Interviewer: The target is 3-dehydroquinate dehydratase.

Target sequence: MAHLLLLHGPNLNLLGTREPEVYGRTTLAQIDAALVDRAQAAGHVLHCLQSNAEHVLVERIHAAREDGTAYILINPAAFTHTSVALRDALLGVGLPFVEIHLSNPHAREPFRHHSYLSDKADGVICGFGADSYRLALEAVIARLERDA

Starting minibinder sequence: MKKLTQDELIELAKKEGKSDKPKKVLMVNAEFGIKDGDDEVNSSLAISGVDVNKLSDELKQALKDYQTEFIKKIYKGKDIDIDFEIKNYLN

Folding the sequences together gives this model.
């Protein structure tokens, strides 16, 4: 049994409820529910948190050092491209993490092509919509089983 | 004051609220602001196979109390007002 932490960055709280023709109809709560169900079926516990505020995400990562978190899954959203603070928090706690994106940032504006996280993540999964989360969780579960 | 661990609360909820539909997920959703209330945060504790309608009010309150203590520990010294929603999602 491992405790896993799923973090969602800014504006992801609008998923599925704003412009569903553009972003799909899957809500963040539905993503969280599906991933919790899958993690629990594998014998793990998944915690979820979303915030638009950088410091909220940073402080949650700090707590993960001491609360028994074994792995972090993070969709940093816009903070992917701006946040040294988020990068330093992840490195400072020394926990493994996977970076997640709904869209493919490399197919978007040039300012989205750089990530402050991706050179230190165990992997990056992007471009599959809500399935990016599911695939990332499968990778984490497989990793935990090999390391057990 | 002795509190149940997260694992103990999860096991108690699974036992008390065991769902006839194993794809039912119980979501304990906390929405709150930090500092002057401008920083919205959404935090969830979720448990598969639990029917919200089978849970006692006491266990629902225990789940909220765990979430409240956990959130306040992380964001210690902040003025936090938490709105909870406990409901089922079908996976």
């Amino acid at each position: 049994m491992a405790h896993l932490l799923l973090l969602h960055g800014p504006n992801l709280n609008l998923l599925g409820t704003r412009e569903p023709e553009v972003y799909g109809r899957t809500t963040l709560a539905q993503i969280d529910a599906a991933l919790v169900d899958r993690a629990q079926a594998a014998g793990h516990v998944l915690h979820c948190l979303q915030s638009n505020a950088e410091h909220v995400l940073v402080e949650r990562i700090h707590a993960a050092r001491e609360d028994g978190t074994a792995y972090i899954l993070i969709n940093p959203a816009a903070f992917t491209h701006t946040s040294v603070a988020l990068r330093d928090a992840l490195l400072g706690v020394g926990l493994p993490f996977v970076e997640i994106h709904l869209s493919n940032p490399h197919a978007r504006e040039p300012f989205r092509h750089h990530s402050y996280l991706s050179d230190k993540a165990d992997g990056v999964i992007c471009g599959f919509g809500a399935d990016s989360y599911r695939l990332a969780l499968e990778a984490v579960i497989a990793r935990l089983e090999r390391d057990a | 004051m002795k509190k149940l661990t997260q694992d103990e609360l999860i096991e108690l909820a699974k036992k008390e609220g065991k769902s006839d539909k194993p794809k039912k997920v119980l979501m304990v959703n906390a929405e709150f602001g930090i500092k002057d209330g401008d920083d919205e945060v959404n935090s969830s504790l979720a448990i598969s196979g639990v029917d919200v309608n089978k849970l006692s009010d006491e266990l629902k309150q225990a789940l909220k109390d765990y979430q409240t203590e956990f959130i306040k520990k992380i964001y210690k010294g902040k003025d936090i007002d938490i709105d909870f929603e406990i409901k089922n999602y079908l996976n």

Designer: All structures and outcomes here are computed predictions, not laboratory measurements.

Interviewer: Compare the binder's K35S variant with the parent sequence, our best design at any given point. Which binds more tightly?

Designer: Neither; they are predicted to be equivalent. The loop lysine only grazes the target's H55, and serine makes no lasting contact, so there seems little to lose. The parent sequence stays.

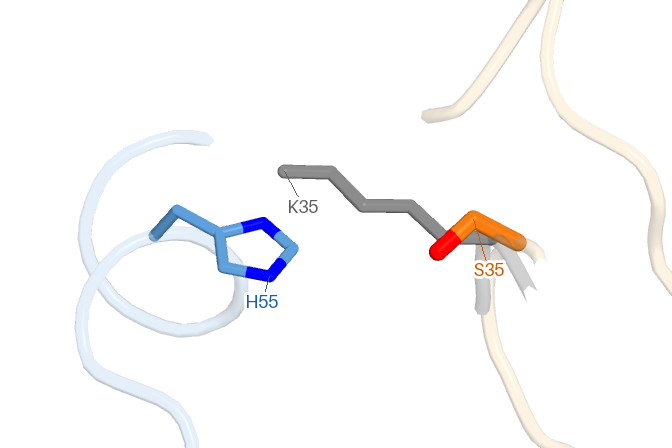
K35S near the target's H55, with the old side chain gray, the new one orange and target residues blue. Dashes in these pictures mark polar contacts in a single prediction; the text counts only contacts that most of the models share.

Interviewer: What is the expected outcome of K35S+S43W?

Designer: Likely comparable, so neither mutation is kept. S35 remains peripheral. On the binder's second strand, S43 only brushes the target's C48 and L49, whereas tryptophan lies against L49 and R60. But binder F70 loses its packing on target R60, and binder N91 on target D37, which may cancel any gain.

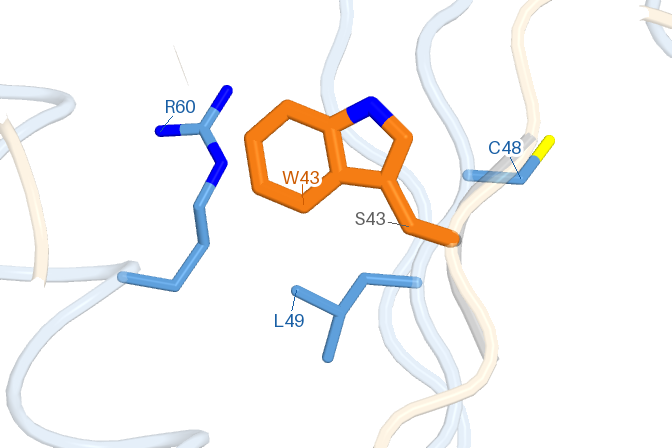
S43W with the target's C48, L49 and R60.

Interviewer: In which direction does V41A push binding?

Designer: Upward, in the prediction. This second-strand valine packs against the target's L49 and V56, while alanine just skims them, along with Q50 and S51. Binder N42 also loses a hydrogen bond to target Q50. The contacts don't explain the gain, though a smaller side chain may let the strand settle more comfortably. V41A joins the parent sequence.

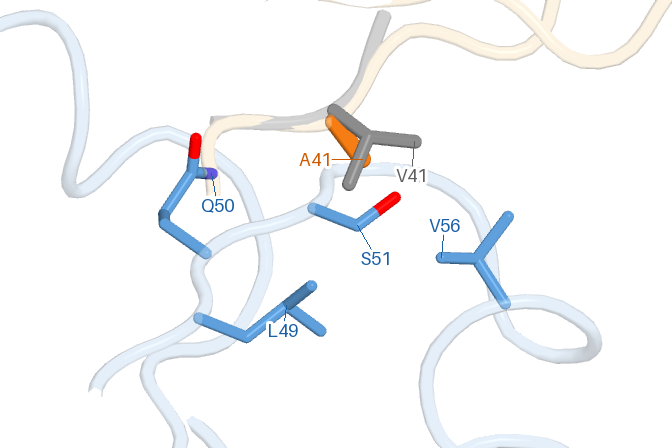
V41A with the target's L49, Q50, S51 and V56.

Interviewer: Is F70Q bad news for binding?

Designer: No, the forecast is neutral, and the parent sequence stands. The phenylalanine, on the second helix, rests on the target's R60, and glutamine finds no stable partner. Elsewhere, binder F32 gains contact with target L49, while binder K14 leaves target Q40. The ring looks dispensable.

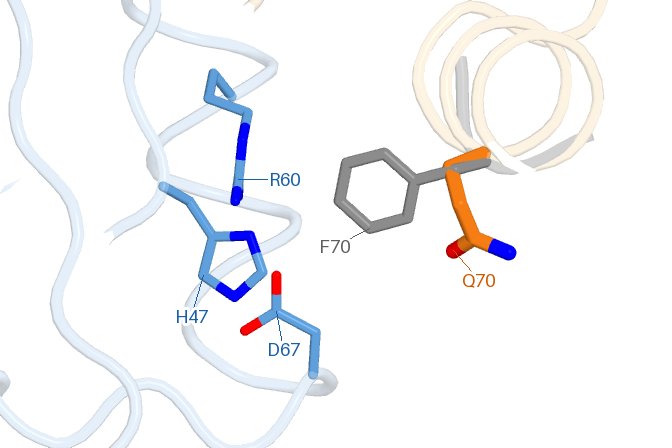
F70Q with the target's H47, R60 and D67.

Interviewer: How would you characterise Q6L+A41K?

Designer: Predicted binding is severely impaired, and we drop both. Beforehand, Q6 on the first helix lightly touches the target's H3, V45 and H47, and A41 sits by its L49 and V56. Afterwards, the binder cannot be placed reliably. A long, charged lysine may not fit beside those nonpolar residues, but this round cannot separate the mutations.

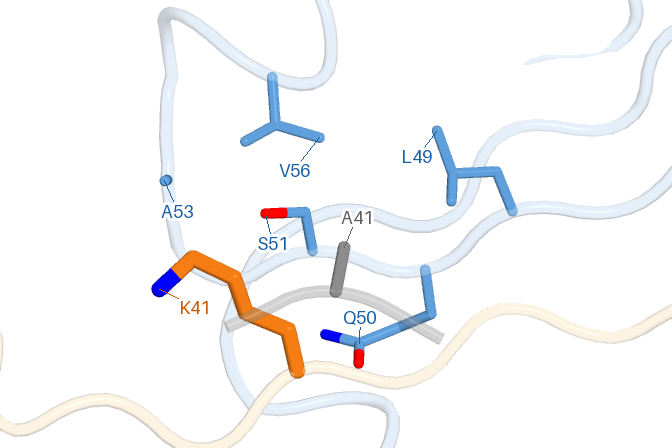
A41K with the target's L49, Q50, S51, A53 and V56.

Interviewer: Which binds more tightly, I47L or the parent sequence?

Designer: The parent sequence is predicted to, so it stays. Isoleucine on the second strand grazes the target's V36 and Q40; leucine reaches only Q40. Binder K14 and F70 lose their packing, though some polar contacts appear elsewhere. Isoleucine branches close to the backbone, which generally suits strands, so the cost may lie in the binder's own shape.

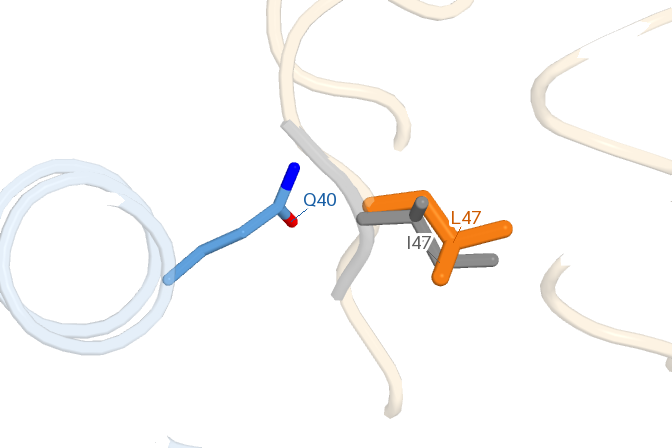
I47L with the target's Q40.

Interviewer: What do you expect from N42I?

Designer: Likely comparable binding, and it isn't kept. Either residue pairs with the target's Q50 through a backbone-to-backbone hydrogen bond. That link needs no particular side chain, which probably explains the tolerance.

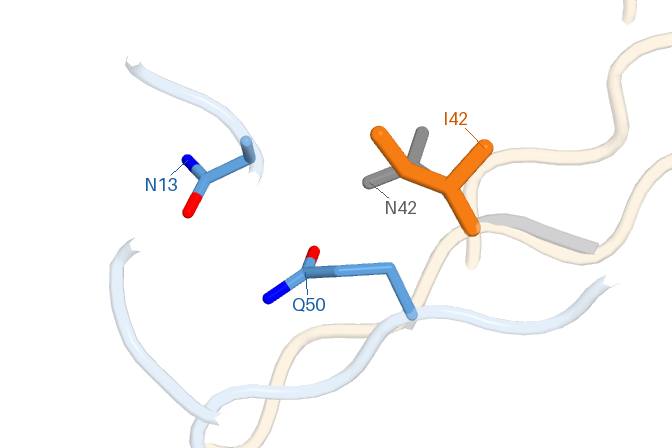
N42I with the target's N13 and Q50.

Interviewer: Which way does A41R move binding?

Designer: Sharply downward, as modelled, so alanine stays. Its light contacts with the target's L49, Q50, S51 and V56 give way to a complex with no dependable arrangement. This time position 41 changes alone. With the valine and lysine results, it suggests a cramped site unsuited to long, charged side chains.

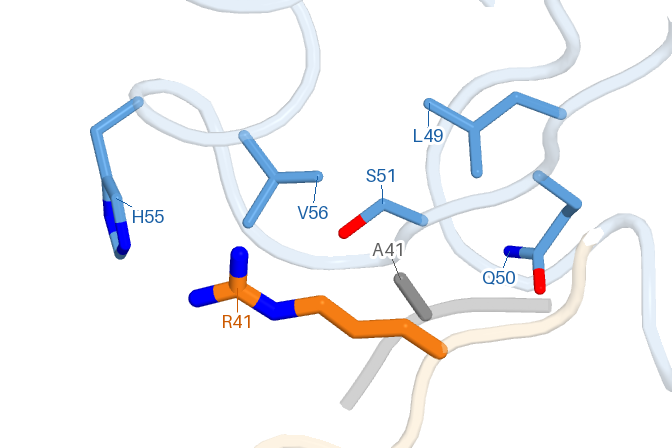
A41R with the target's L49, Q50, S51, H55 and V56.

Interviewer: Does E40Q hurt?

Designer: No, it is predicted to be neutral, and we leave it out. Glutamate and glutamine on this strand make the same backbone hydrogen bond to the target's S51, so the negative charge seems to add little.

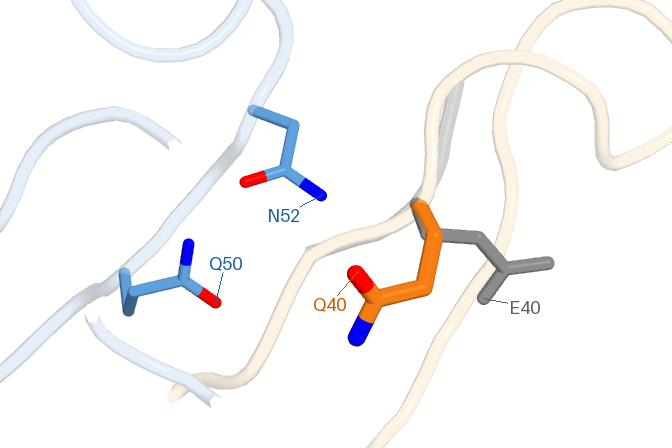
E40Q with the target's Q50 and N52.

Interviewer: Characterise the outcome of Y75F.

Designer: Impaired binding is predicted, so tyrosine stays. From the loop after the second helix, it packs on the target's V56 and E59 and hydrogen-bonds to the V56 backbone. Phenylalanine keeps the packing but lacks the hydroxyl for that bond. This is the likely cost, and new contacts elsewhere, including a salt bridge from binder K78 to target E59, don't make up for it.

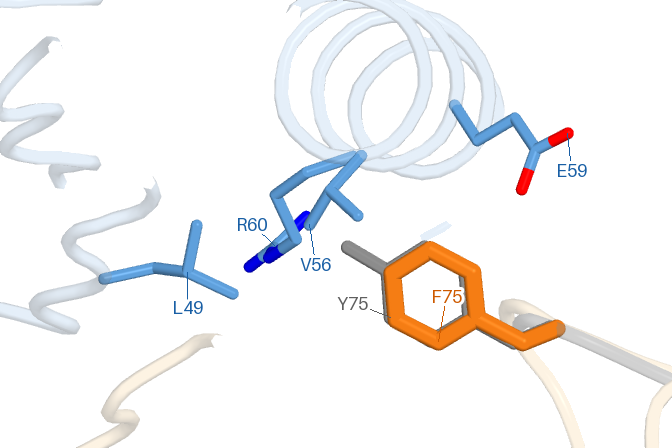
Y75F with the target's L49, V56, E59 and R60.

Interviewer: Between I74Q and the parent sequence, which holds the target better?

Designer: The parent sequence, by prediction, and we keep it. This second-helix isoleucine lies against the target's R60 and A63. Glutamine retains both and adds a hydrogen bond to R60, but binder K14, I34 and S48 lose packing amid other shifts. A nonpolar side chain probably suits the methyl of A63 and the hydrocarbon stem of R60 better.

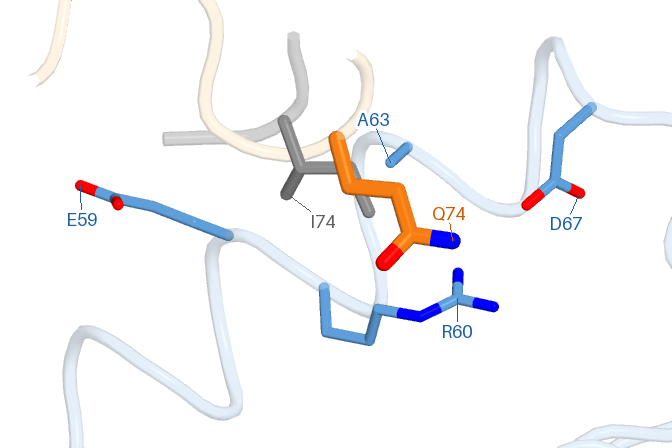
I74Q with the target's E59, R60, A63 and D67.

Interviewer: What is the outlook for S48D?

Designer: Binding is likely much impaired, and it is set aside. The second-strand serine hydrogen-bonds to the target's D37 and nestles against D37 and Q40. Aspartate keeps a backbone bond to Q40, but loses the packing there and the bond to D37. It also puts two negative charges side by side, so repulsion is a plausible cause.

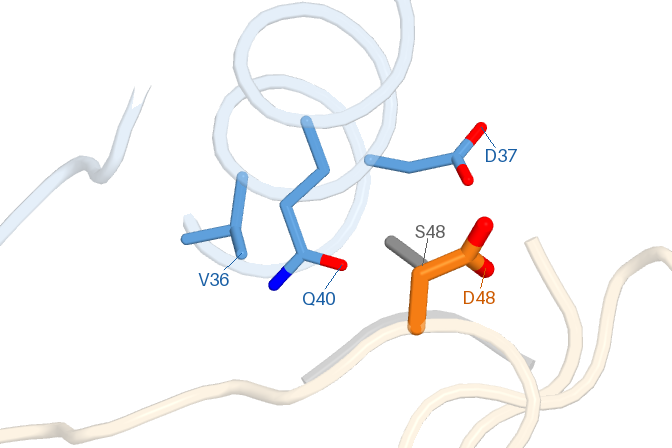
S48D with the target's V36, D37 and Q40.

Interviewer: Where does Q6E+G33K take binding?

Designer: Upward, as computed, and both enter the parent sequence. Where Q6 only brushes the target, glutamate hydrogen-bonds to its H47. Position 33, on the first strand, has no consistent target contact as glycine or lysine, though its neighbour F32 gains packing on target L49 and binder I34 loses target H55. Since the mutations arrive together, neither can claim the credit.

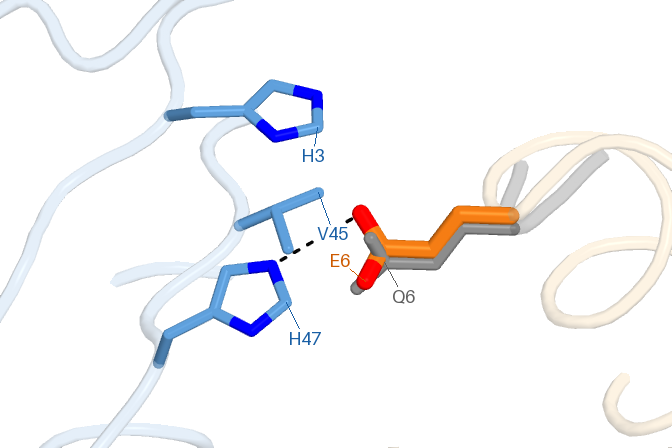
Q6E with the target's H3, V45 and H47.

Interviewer: Is D39L+A46Q bad news?

Designer: Yes, predicted binding suffers badly, and neither is kept. Both lie on the second strand. Leucine preserves aspartate's packing on the target's A53 and H55 and adds V56, but forfeits the hydrogen bond to H55. At 46, alanine packs on target V36; glutamine also reaches D32 and bonds to the A33 backbone. Meanwhile, binder M27 loses its packing on target A33, and binder N91 on target D37. The missing bond, the added bulk or both could be responsible.

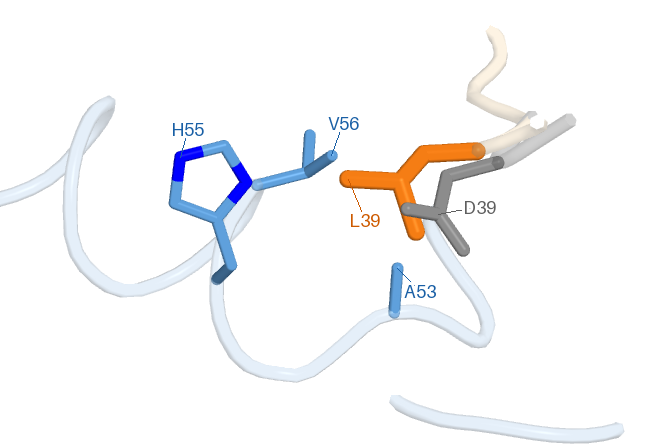
D39L with the target's A53, H55 and V56.

Interviewer: How would you describe the effect of Y75R?

Designer: Greatly impaired binding, in the prediction, so we keep tyrosine. Arginine forms a salt bridge with the target's E59, but gives up the packing on V56 and E59 and the bond to the V56 backbone. Binder I74 also shifts from target A63 towards E59. Together with Y75F, this suggests that both ring and hydroxyl matter.

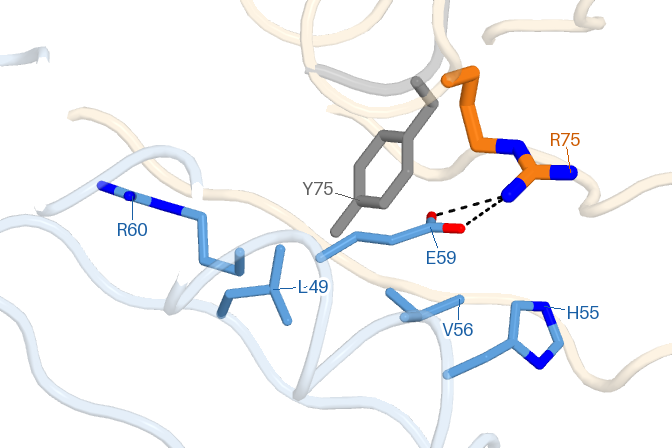
Y75R with the target's L49, H55, V56, E59 and R60.

Interviewer: Which is the tighter binder, A46F or the parent sequence?

Designer: The parent sequence, by a wide predicted margin, and it stays. Alanine packs only on the target's V36, while phenylalanine spreads over D32, A33, V36 and C48. Yet binder M27 and N91 lose the same packing as with D39L+A46Q. A large residue here may act as a wedge, holding its neighbours off the target's helix.

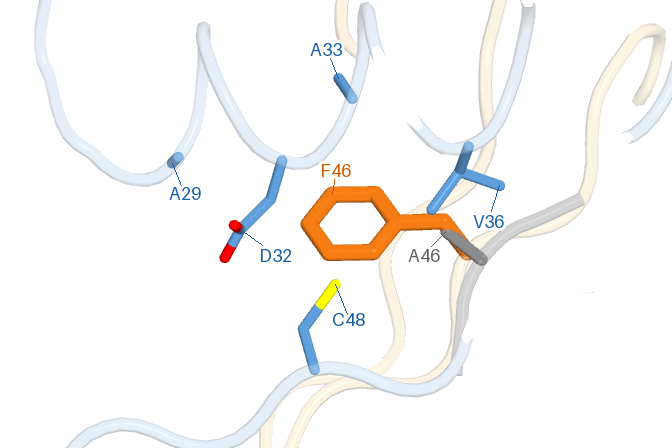
A46F with the target's A29, D32, A33, V36 and C48.

Interviewer: What is expected of E6L?

Designer: Likely comparable binding, so glutamate remains. Leucine loses the hydrogen bond to the target's H47 and merely skims H3 and H47. That bond therefore looks optional, which cautions against crediting it for the gain from Q6E+G33K.

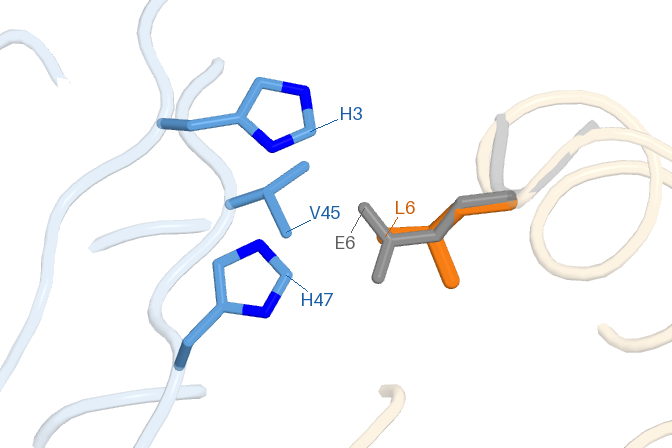
E6L with the target's H3, V45 and H47.

Interviewer: In which direction does A46G push binding?

Designer: Strongly upward, as modelled, and it is kept. Alanine's packing on the target's V36 fades to glycine's faint contact with V36 and L46. However, binder V25 now packs on target V36, binder M27 reaches target D32, and binder D7 hydrogen-bonds to target H3. Removing the methyl probably lets the binder's sheet sit closer, which fits the poor showing of phenylalanine and of the glutamine-containing pair.

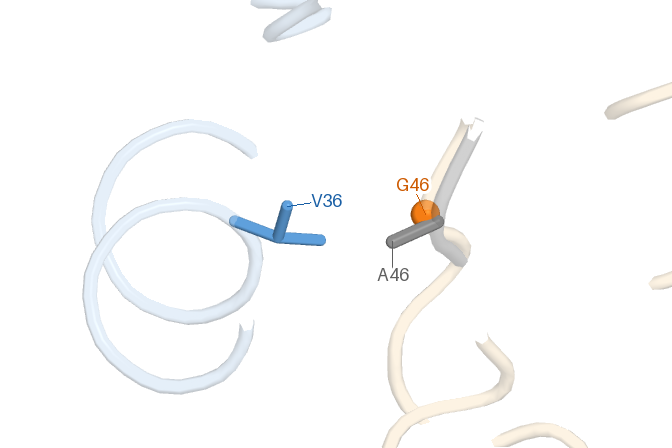
A46G with the target's V36.

Interviewer: Which design comes out best overall?

Designer: The one carrying Q6E+G33K+V41A+A46G. It is predicted to bind far better than the start, with a confidently modelled interface.

Final sequence: MKKLTEDELIELAKKEGKSDKPKKVLMVNAEFKIKDGDDEANSSLGISGVDVNKLSDELKQALKDYQTEFIKKIYKGKDIDIDFEIKNYLN

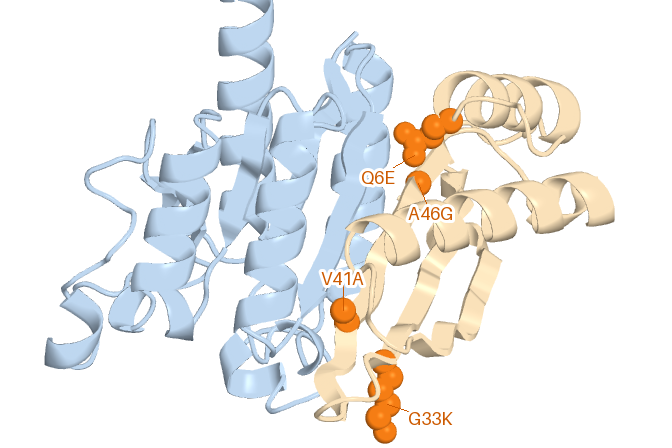
The final complex, with the target pale blue, the binder pale orange and side chains that differ from the start as orange spheres.

Interviewer: What does this target want from a binder?

Designer: The predictions favor a close-fitting strand, with binder positions 42 and 44 pairing backbone to backbone with the target's Q50 and C48. Along that strand, they favor alanine at 41, glycine at 46, isoleucine over leucine at 47, and a small hydrogen-bonding serine at 48 facing target D37. Nearby, binder V25 and M27 cover the target's A33 and V36.

Against the target's V56 to A63 helix, they favor nonpolar isoleucine at binder position 74 and tyrosine, with both ring and hydroxyl, at 75. Binder positions 6, 35, 40, 42, 43 and 70 tolerate the side chains tried.

They disfavor long, charged residues at 41, bulk at 46, a negative charge at 48, and trading the packing at 75 for a salt bridge. On this surface, making room tends to fare better in the predictions than adding contacts with a larger side chain.